The target is the 30S ribosomal protein S30 from an unclassified Colwellia: MKIDIQNTLVDYDPTLEADIQRRLMLAFSNVKSHISSVTIILTNVLSRTAQHTKHCSLIITLKQFSEILIEDSQVDIYSAIDRTIQKATRLIYRKTSSQANTR

The starting binder is a nanobody of 125 residues: QVQLQESGGGLVQAGGSLRLSCAASGRTRFIKILGWFRQAPGKEREFVAAIRRRSGSTKYVDSVKGRFTISRDNSKNTVYLEMNSLKPEDTAVYYCGASLIDAPDAADINAYIYWGQGTQVTVSS

Here is the predicted structure of the unmutated complex.
């Protein structure tokens, strides 16, 4: 699973890249065989009320399905990353499961 | 993973017209906004115009309204900037930018993460 990190945050923490790689490897460990690559993109974005937010875009290239885009914005960058990863994990699990996991 | 290629810049007399093009290639299906920015010598890159890829809605900086028109081709991967009634203050390097974010403000430069190399526009008096 190839990981590409594109960080455009002005207030970037130098340890953030290592934290992202660790979180992605852990979160996708059970679906790694279905994933060719993961691109994570971090930006500062103004909300509709001109509040500064952190935006996370996660682009996942799957081996047997169409490429997917998952995204979230939060005031805190780790919250944006974690919520985006959670959304991605649920979606990949649904696509790759032989049974519906709805209840 | 998006490549942007600008073309169409050049030298023109005041009152003249130019048409800039920006062709996007690579992972283009996730592009939400394509925009034009410009940078005059010694100044910061400033917003000129943008078009939202899905809706086609446009935004312009006030100084170019009525003179510049942004548009796109059928593929939505090429955008154009028709520049009419050009003034010396329009002299700049013009950059094409792409955003994967449907940012609430299309002029928010931070939302643009892919950039072209730029094309020079020079307007002589």
């Amino acid at each position: 699973m190839k990981i590409d990190i594109q960080n455009t945050l002005v207030d970037y923490d130098p340890t953030l890249e290592a934290d992202i790689q660790r979180r992605l490897m852990l979160a996708f460990s059970n679906v790694k065989s279905h994933i060719s690559s993961v691109t994570i993109i971090l930006t500062n974005v103004l909300s509709r009320t001109a509040q500064h937010t952190k935006h996370c875009s996660l682009i996942i290239t799957l081996k047997q399905f169409s490429e997917i885009l998952i995204e979230d914005s939060q005031v805190d960058i780790y919250s944006a990353i974690d919520r985006t990863i959670q959304k991605a994990t649920r979606l990949i699990y649904r696509k790759t499961s032989s049974q519906a996991n709805t209840r | 993973q998006v490549q942007l290629q600008e073309s169409g810049g050049g030298l023109v007399q005041a009152g003249g017209s130019l048409r800039l093009s920006c062709a996007a290639s690579g992972r283009t299906r996730f592009i939400k906004i394509l925009g034009w920015f410009r940078q005059a010598p010694g100044k910061e890159r400033e917003f000129v115009a943008a078009i939202r890829r899905r809706s086609g809605s446009t935004k312009y900086v006030d100084s170019v309204k009525g003179r510049f028109t942004i548009s796109r081709d059928n593929s939505k991967n090429t955008v154009y900037l028709e520049m009419n009634s050009l003034k010396p203050e329009d002299t700049a390097v013009y950059y094409c930018g792409a955003s994967l974010i449907d940012a609430p403000d299309a002029a928010d430069i931070n939302a643009y993460i892919y950039w072209g190399q730029g094309t020079q526009v020079t307007v002589s008096s």

The site lies mostly on the target's β-strands. In the binder's CDR1 loop, Arg27 and Arg29 form salt bridges with target Glu67, while Phe30 rests against target Ile59, Glu67, Ile68 and Leu69. In CDR3, Ile101 meets target His55, Pro104 meets target Arg48, and Asp108 hydrogen-bonds to the backbone of target Leu46. Further along that loop, Asn110 and Ile113 lie against target Asn44 and Ile41, respectively. Numbering runs sequentially along each chain and follows no antibody scheme.

All structures and binding changes here are computed predictions, not laboratory measurements. Each variant is made from the best design so far and compared with it.

A111G appears to compromise predicted binding. Binder Ala111, in CDR3, only grazes target Asn44, yet with glycine there the nanobody cannot be placed reliably. Glycine allows more backbone freedom, so the cost may come from a looser loop. Alanine stays.

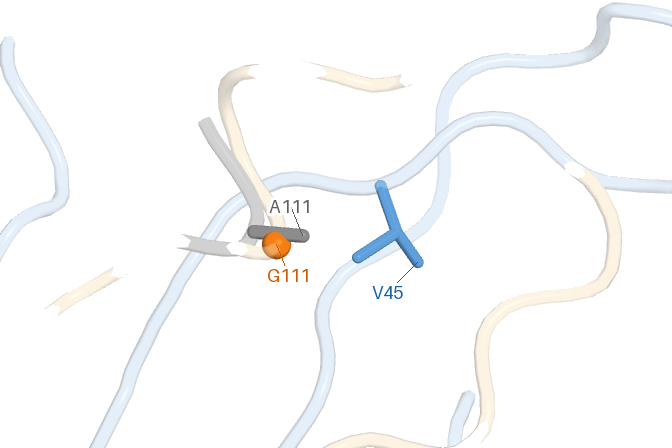
Close-up of A111G near target Val45, with the old side chain gray, the new one orange and the target's residues blue. The close-ups each come from a single predicted structure, whose polar contacts are dashed; the text follows the consensus of the predictions, so the two can differ.

Against the best design so far, P104Y likely wins on predicted binding. Binder Pro104 lies against target Arg48, and tyrosine keeps that contact while also reaching target Ser47. An aromatic ring offers a broad face to arginine's flat, charged end, which may explain the gain. Tyr104 is carried forward.

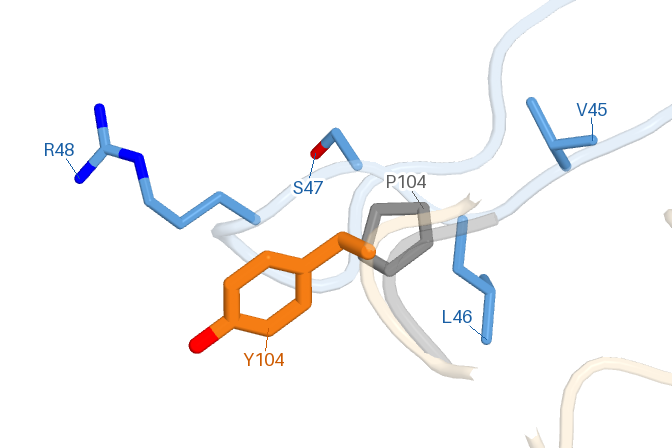
P104Y beside target Val45, Leu46, Ser47 and Arg48.

For D105Q, the predicted outcome is essentially no change in engagement of the target. Binder Asp105 has no lasting contact, whereas glutamine reaches target Leu46. An added contact need not bring an advantage, and Asp105 remains.

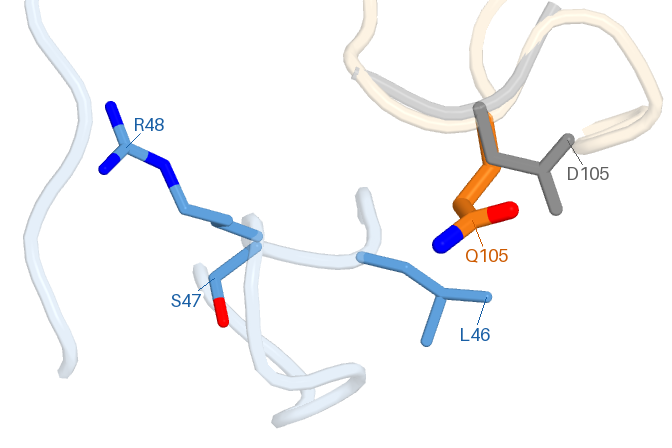
D105Q with target Leu46, Ser47 and Arg48.

When F30D is modeled, the complex is greatly destabilized. Binder Phe30 sits against target Glu67, Ile68 and Leu69, and the aspartate variant has no dependable binding geometry. A small, negative side chain probably suits neither the nonpolar residues nor the glutamate there. The replacement is dropped.

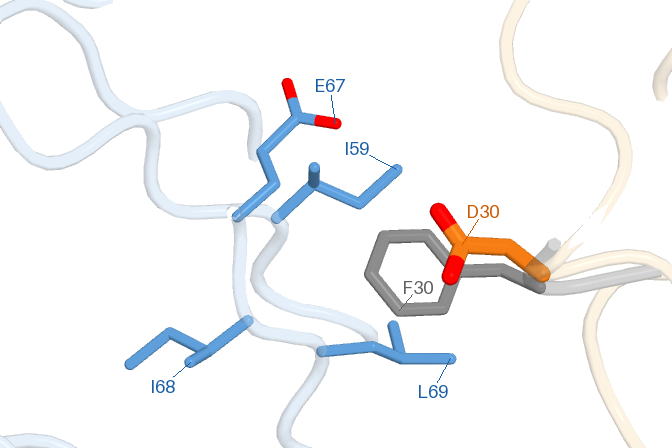
F30D, laid onto the earlier design's pose, with target Ile59, Glu67, Ile68 and Leu69.

The predicted grip of the Y114I variant loosens. Binder Tyr114, at the end of CDR3, brushes target Gln6, Ile41 and Ile59, while isoleucine keeps no regular contact. The ring's reach may matter, or it may support the loop. Tyrosine is retained.

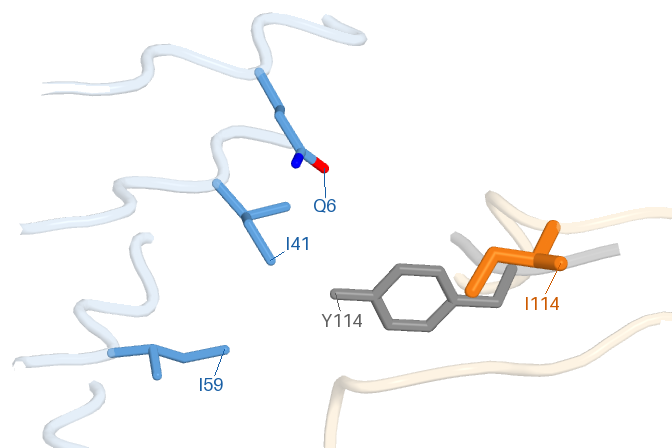
Y114I near target Gln6, Ile41 and Ile59.

Given I101V, binding is expected to improve. Both side chains lie against target His55, and elsewhere binder Asn110 loses a backbone hydrogen bond to target Thr43. These contacts do not explain the gain, although the smaller valine may fit more easily. Val101 joins Tyr104 in the design.

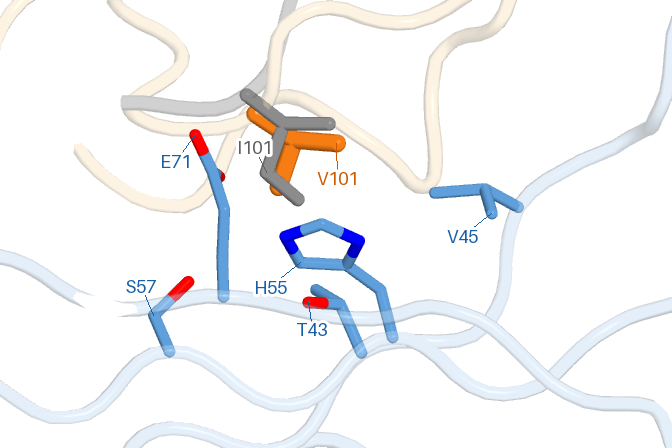
I101V among target Thr43, Val45, His55, Ser57 and Glu71.

R27F+F30N appears to compromise predicted binding severely. It removes both the charge that pairs binder Arg27 with target Glu67 and the Phe30 ring that covers target Ile59 and Glu67 through Leu69. No trustworthy arrangement of the complex emerges. The loss cannot be divided between the two replacements, and neither is kept.

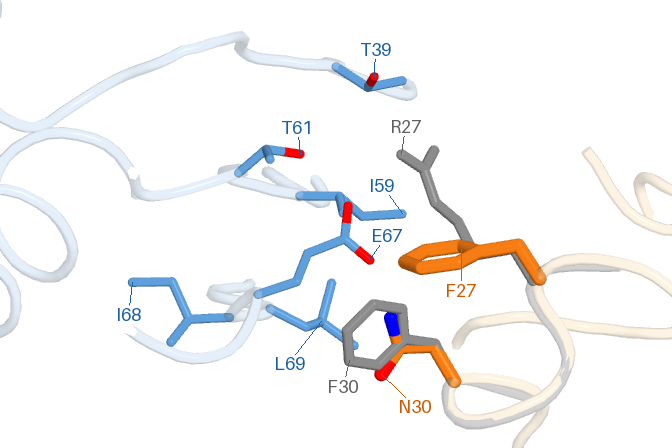
R27F+F30N, laid onto the earlier design's pose, with target Ile59, Glu67, Ile68 and Leu69.

Against the best design so far, A111F+Y114G likely loses heavily on predicted binding. Binder Ala111 skims target Asn44 and Val45, and binder Tyr114 skims target Gln6 and Ile41. With both replaced, the nanobody's placement becomes uncertain. Crowding at 111, lost support at 114 or both could be responsible, and the pair is discarded.

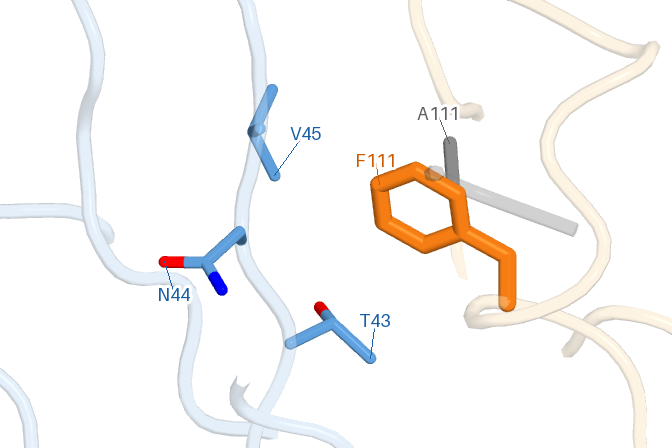
A111F beside target Thr43, Asn44 and Val45.

The predicted outcome of R27G is a large loss of engagement. Binder Arg27 lays its side chain against target Ile59 and pairs its charge with target Glu67, and glycine can do neither. Binder Arg29 gains a hydrogen bond to the Glu67 backbone, apparently too little to compensate. Arg27 stays.

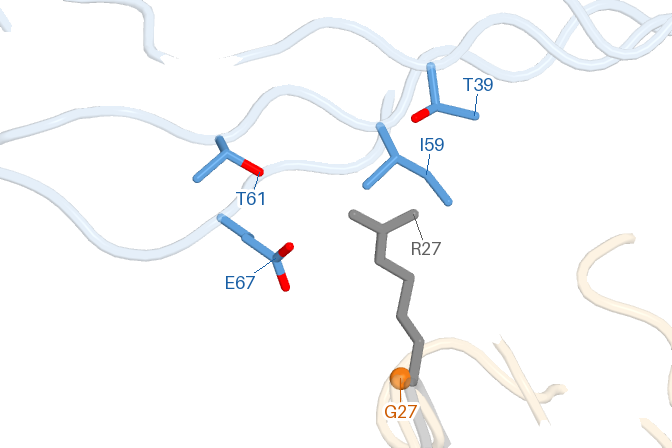
R27G with target Thr39, Ile59, Thr61 and Glu67.

When I113Y is modeled, the complex is destabilized. Binder Ile113 rests on target Ile41. Tyrosine keeps that contact, reaches target Thr8 and hydrogen-bonds to target Gln6, so the contacts alone do not account for the loss. Perhaps the larger, more polar group is costly to accommodate. Isoleucine remains.

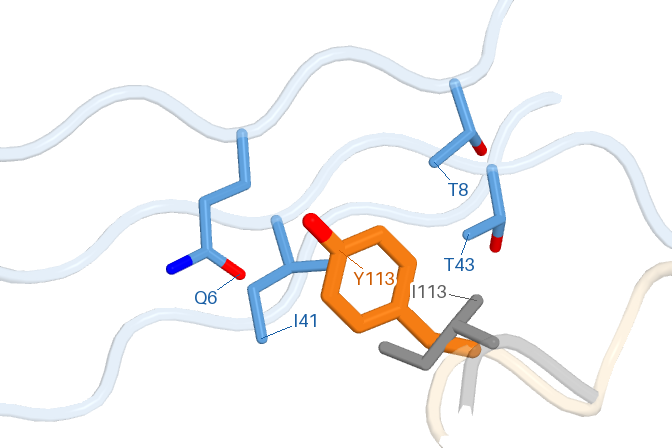
I113Y near target Gln6, Thr8, Ile41 and Thr43.

The predicted grip of the F30W variant tightens. Tryptophan preserves phenylalanine's contacts with target Ile59, Glu67, Ile68 and Leu69 and adds a hydrogen bond to Glu67. Its indole combines a wide aromatic surface with an NH donor, a plausible match for a nonpolar patch with an acidic neighbor. Trp30 is carried forward.

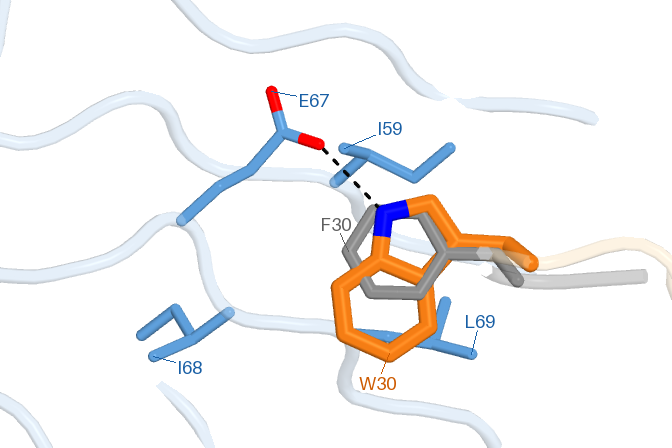
F30W with target Ile59, Glu67, Ile68 and Leu69.

Given D108S, binding is expected to diminish. Binder Asp108 lies against target Leu46 and hydrogen-bonds to its backbone, whereas serine makes no persistent contact. Serine can form hydrogen bonds but is probably too short to make this one. Asp108 is retained.

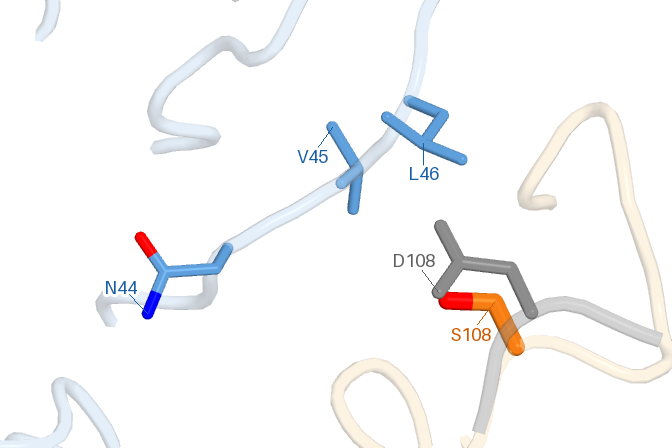
D108S beside target Asn44, Val45 and Leu46.

Y104Q appears to compromise predicted binding severely. Glutamine still meets target Arg48, as binder Tyr104 does, so the partner is unchanged. The difference may lie in the kind of contact, since a flexible amide lacks the aromatic face that attracts a cation. Tyr104 stays.

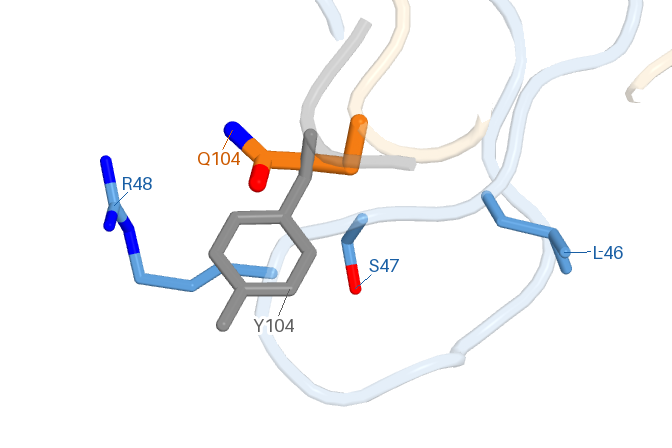
Y104Q with target Leu46, Ser47 and Arg48.

Against the best design so far, which now includes Val101 and Trp30, D105Q likely ties on predicted binding once again. Binder Asp105 has no regular partner, and glutamine only brushes target Leu46, Ser47 and Arg48. Neither side chain seems to contribute much, and aspartate is left in place.

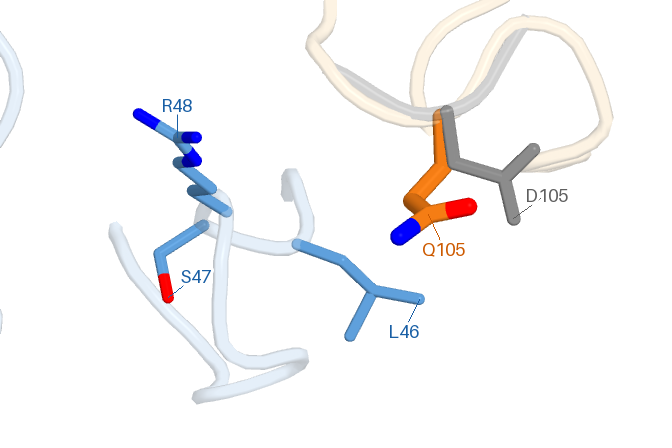
D105Q near target Leu46, Ser47 and Arg48.

For R27H, the predicted outcome is a large loss of engagement. Binder Arg27 now hydrogen-bonds to target Thr39, besides touching target Ile59 and forming its salt bridge with Glu67. Histidine manages only a hydrogen bond to that glutamate. Being shorter and mostly uncharged at neutral pH, it probably lacks both the reach and the attraction of arginine, which stays.

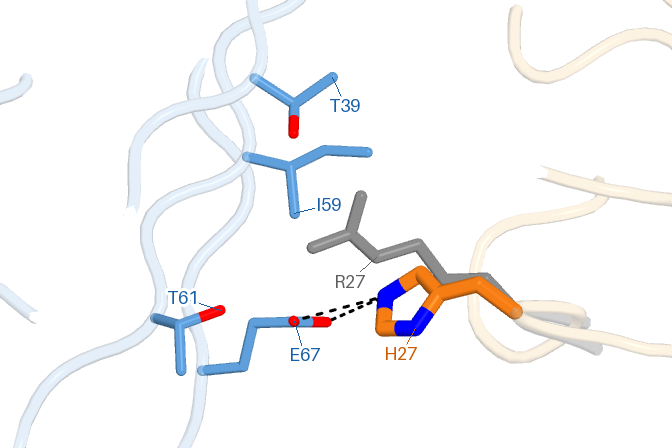
R27H among target Thr39, Ile59, Thr61 and Glu67.

When Y104S is modeled, the complex is destabilized. Serine also keeps the contact with target Arg48, but tyrosine has now outperformed proline, glutamine and serine, consistent with a benefit from its ring. The contacts do not show why serine costs less than glutamine. The binder keeps Tyr104.

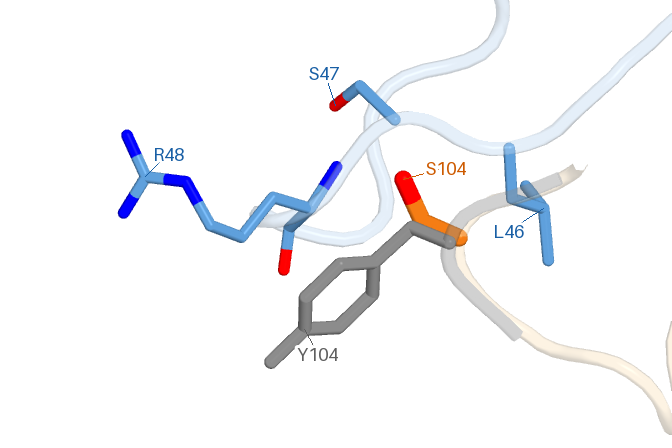
Y104S beside target Leu46, Ser47 and Arg48.

The predicted grip of the I33V+A103L variant tightens. Position 33, in CDR1, makes no sustained target contact before or after. In CDR3, Leu103 just reaches target Val45, where alanine had no stable partner, and binder Asn110 loses its contact with target Asn44. Extra nonpolar contact or a subtle loop adjustment might help, but neither replacement can be credited alone. Both are carried forward.

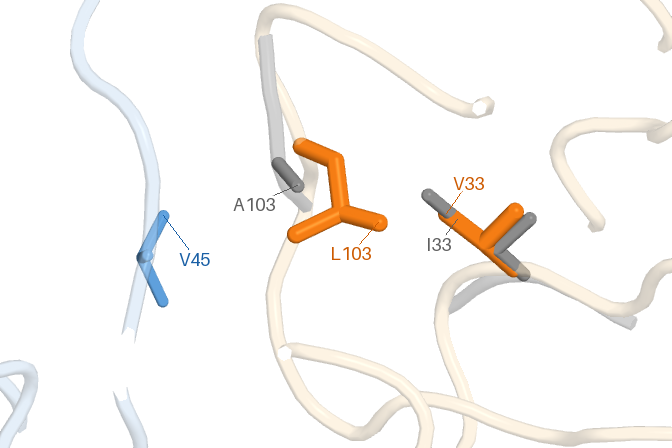
I33V+A103L with target Val45.

Given D108N, binding is expected to diminish sharply. Asparagine loses binder Asp108's hydrogen bond to the target Leu46 backbone and only grazes target Asn44, Val45 and Leu46. The two side chains are nearly the same size, which suggests that the carboxylate, a strong hydrogen-bond acceptor, is what matters. That fits the serine result too, though asparagine's greater cost is unexplained. Asp108 stays.

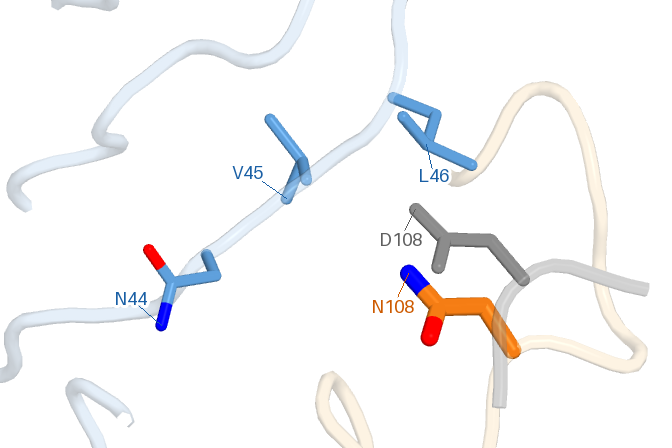
D108N near target Asn44, Val45 and Leu46.

The best design overall carries F30W+I33V+I101V+A103L+P104Y. It is predicted to bind far better than the starting nanobody, and its interface is modeled with confidence.

Its sequence is: QVQLQESGGGLVQAGGSLRLSCAASGRTRWIKVLGWFRQAPGKEREFVAAIRRRSGSTKYVDSVKGRFTISRDNSKNTVYLEMNSLKPEDTAVYYCGASLVDLYDAADINAYIYWGQGTQVTVSS

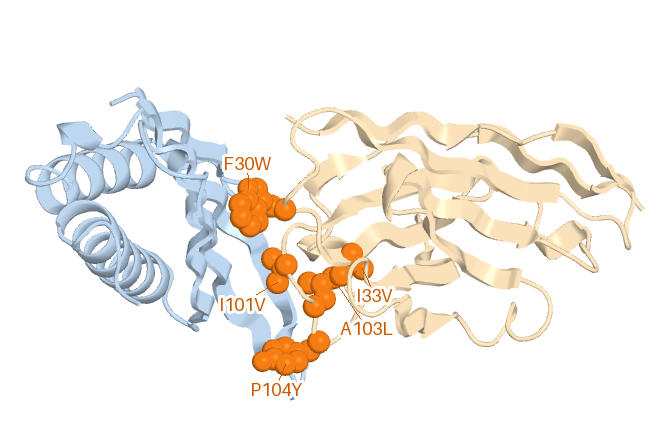
The whole final complex, with the target pale blue, the binder pale orange and the side chains that differ from the start as orange spheres.

The predictions favor a binder that holds two patches of this target. Around target Ile59 and Glu67 through Leu69, they favor a long, positive arginine at binder position 27 and a large aromatic at 30, preferably tryptophan with its added hydrogen bond. Binder Lys32 also forms a salt bridge with target Glu71 in the final model, though no variant tests it.

Along target Val45 through Arg48, the predictions favor tyrosine at binder position 104 against the arginine, and aspartate at 108 to bond with the Leu46 backbone. Compact nonpolar side chains complete the interface: binder Val101 against target Val45 and His55, and binder Ile113 against target Thr8 and Thr43. Binder Val33 and Leu103 are supported only as a pair, while position 105 accepts aspartate or glutamine about equally.

The replacements to avoid in the binder are shorter, uncharged residues at 27, an acid at 30, loss of the ring at 104, loss of the carboxylate at 108 and tyrosine at 113. The predictions also favor leaving Ala111 and Tyr114 alone, however lightly they touch the target.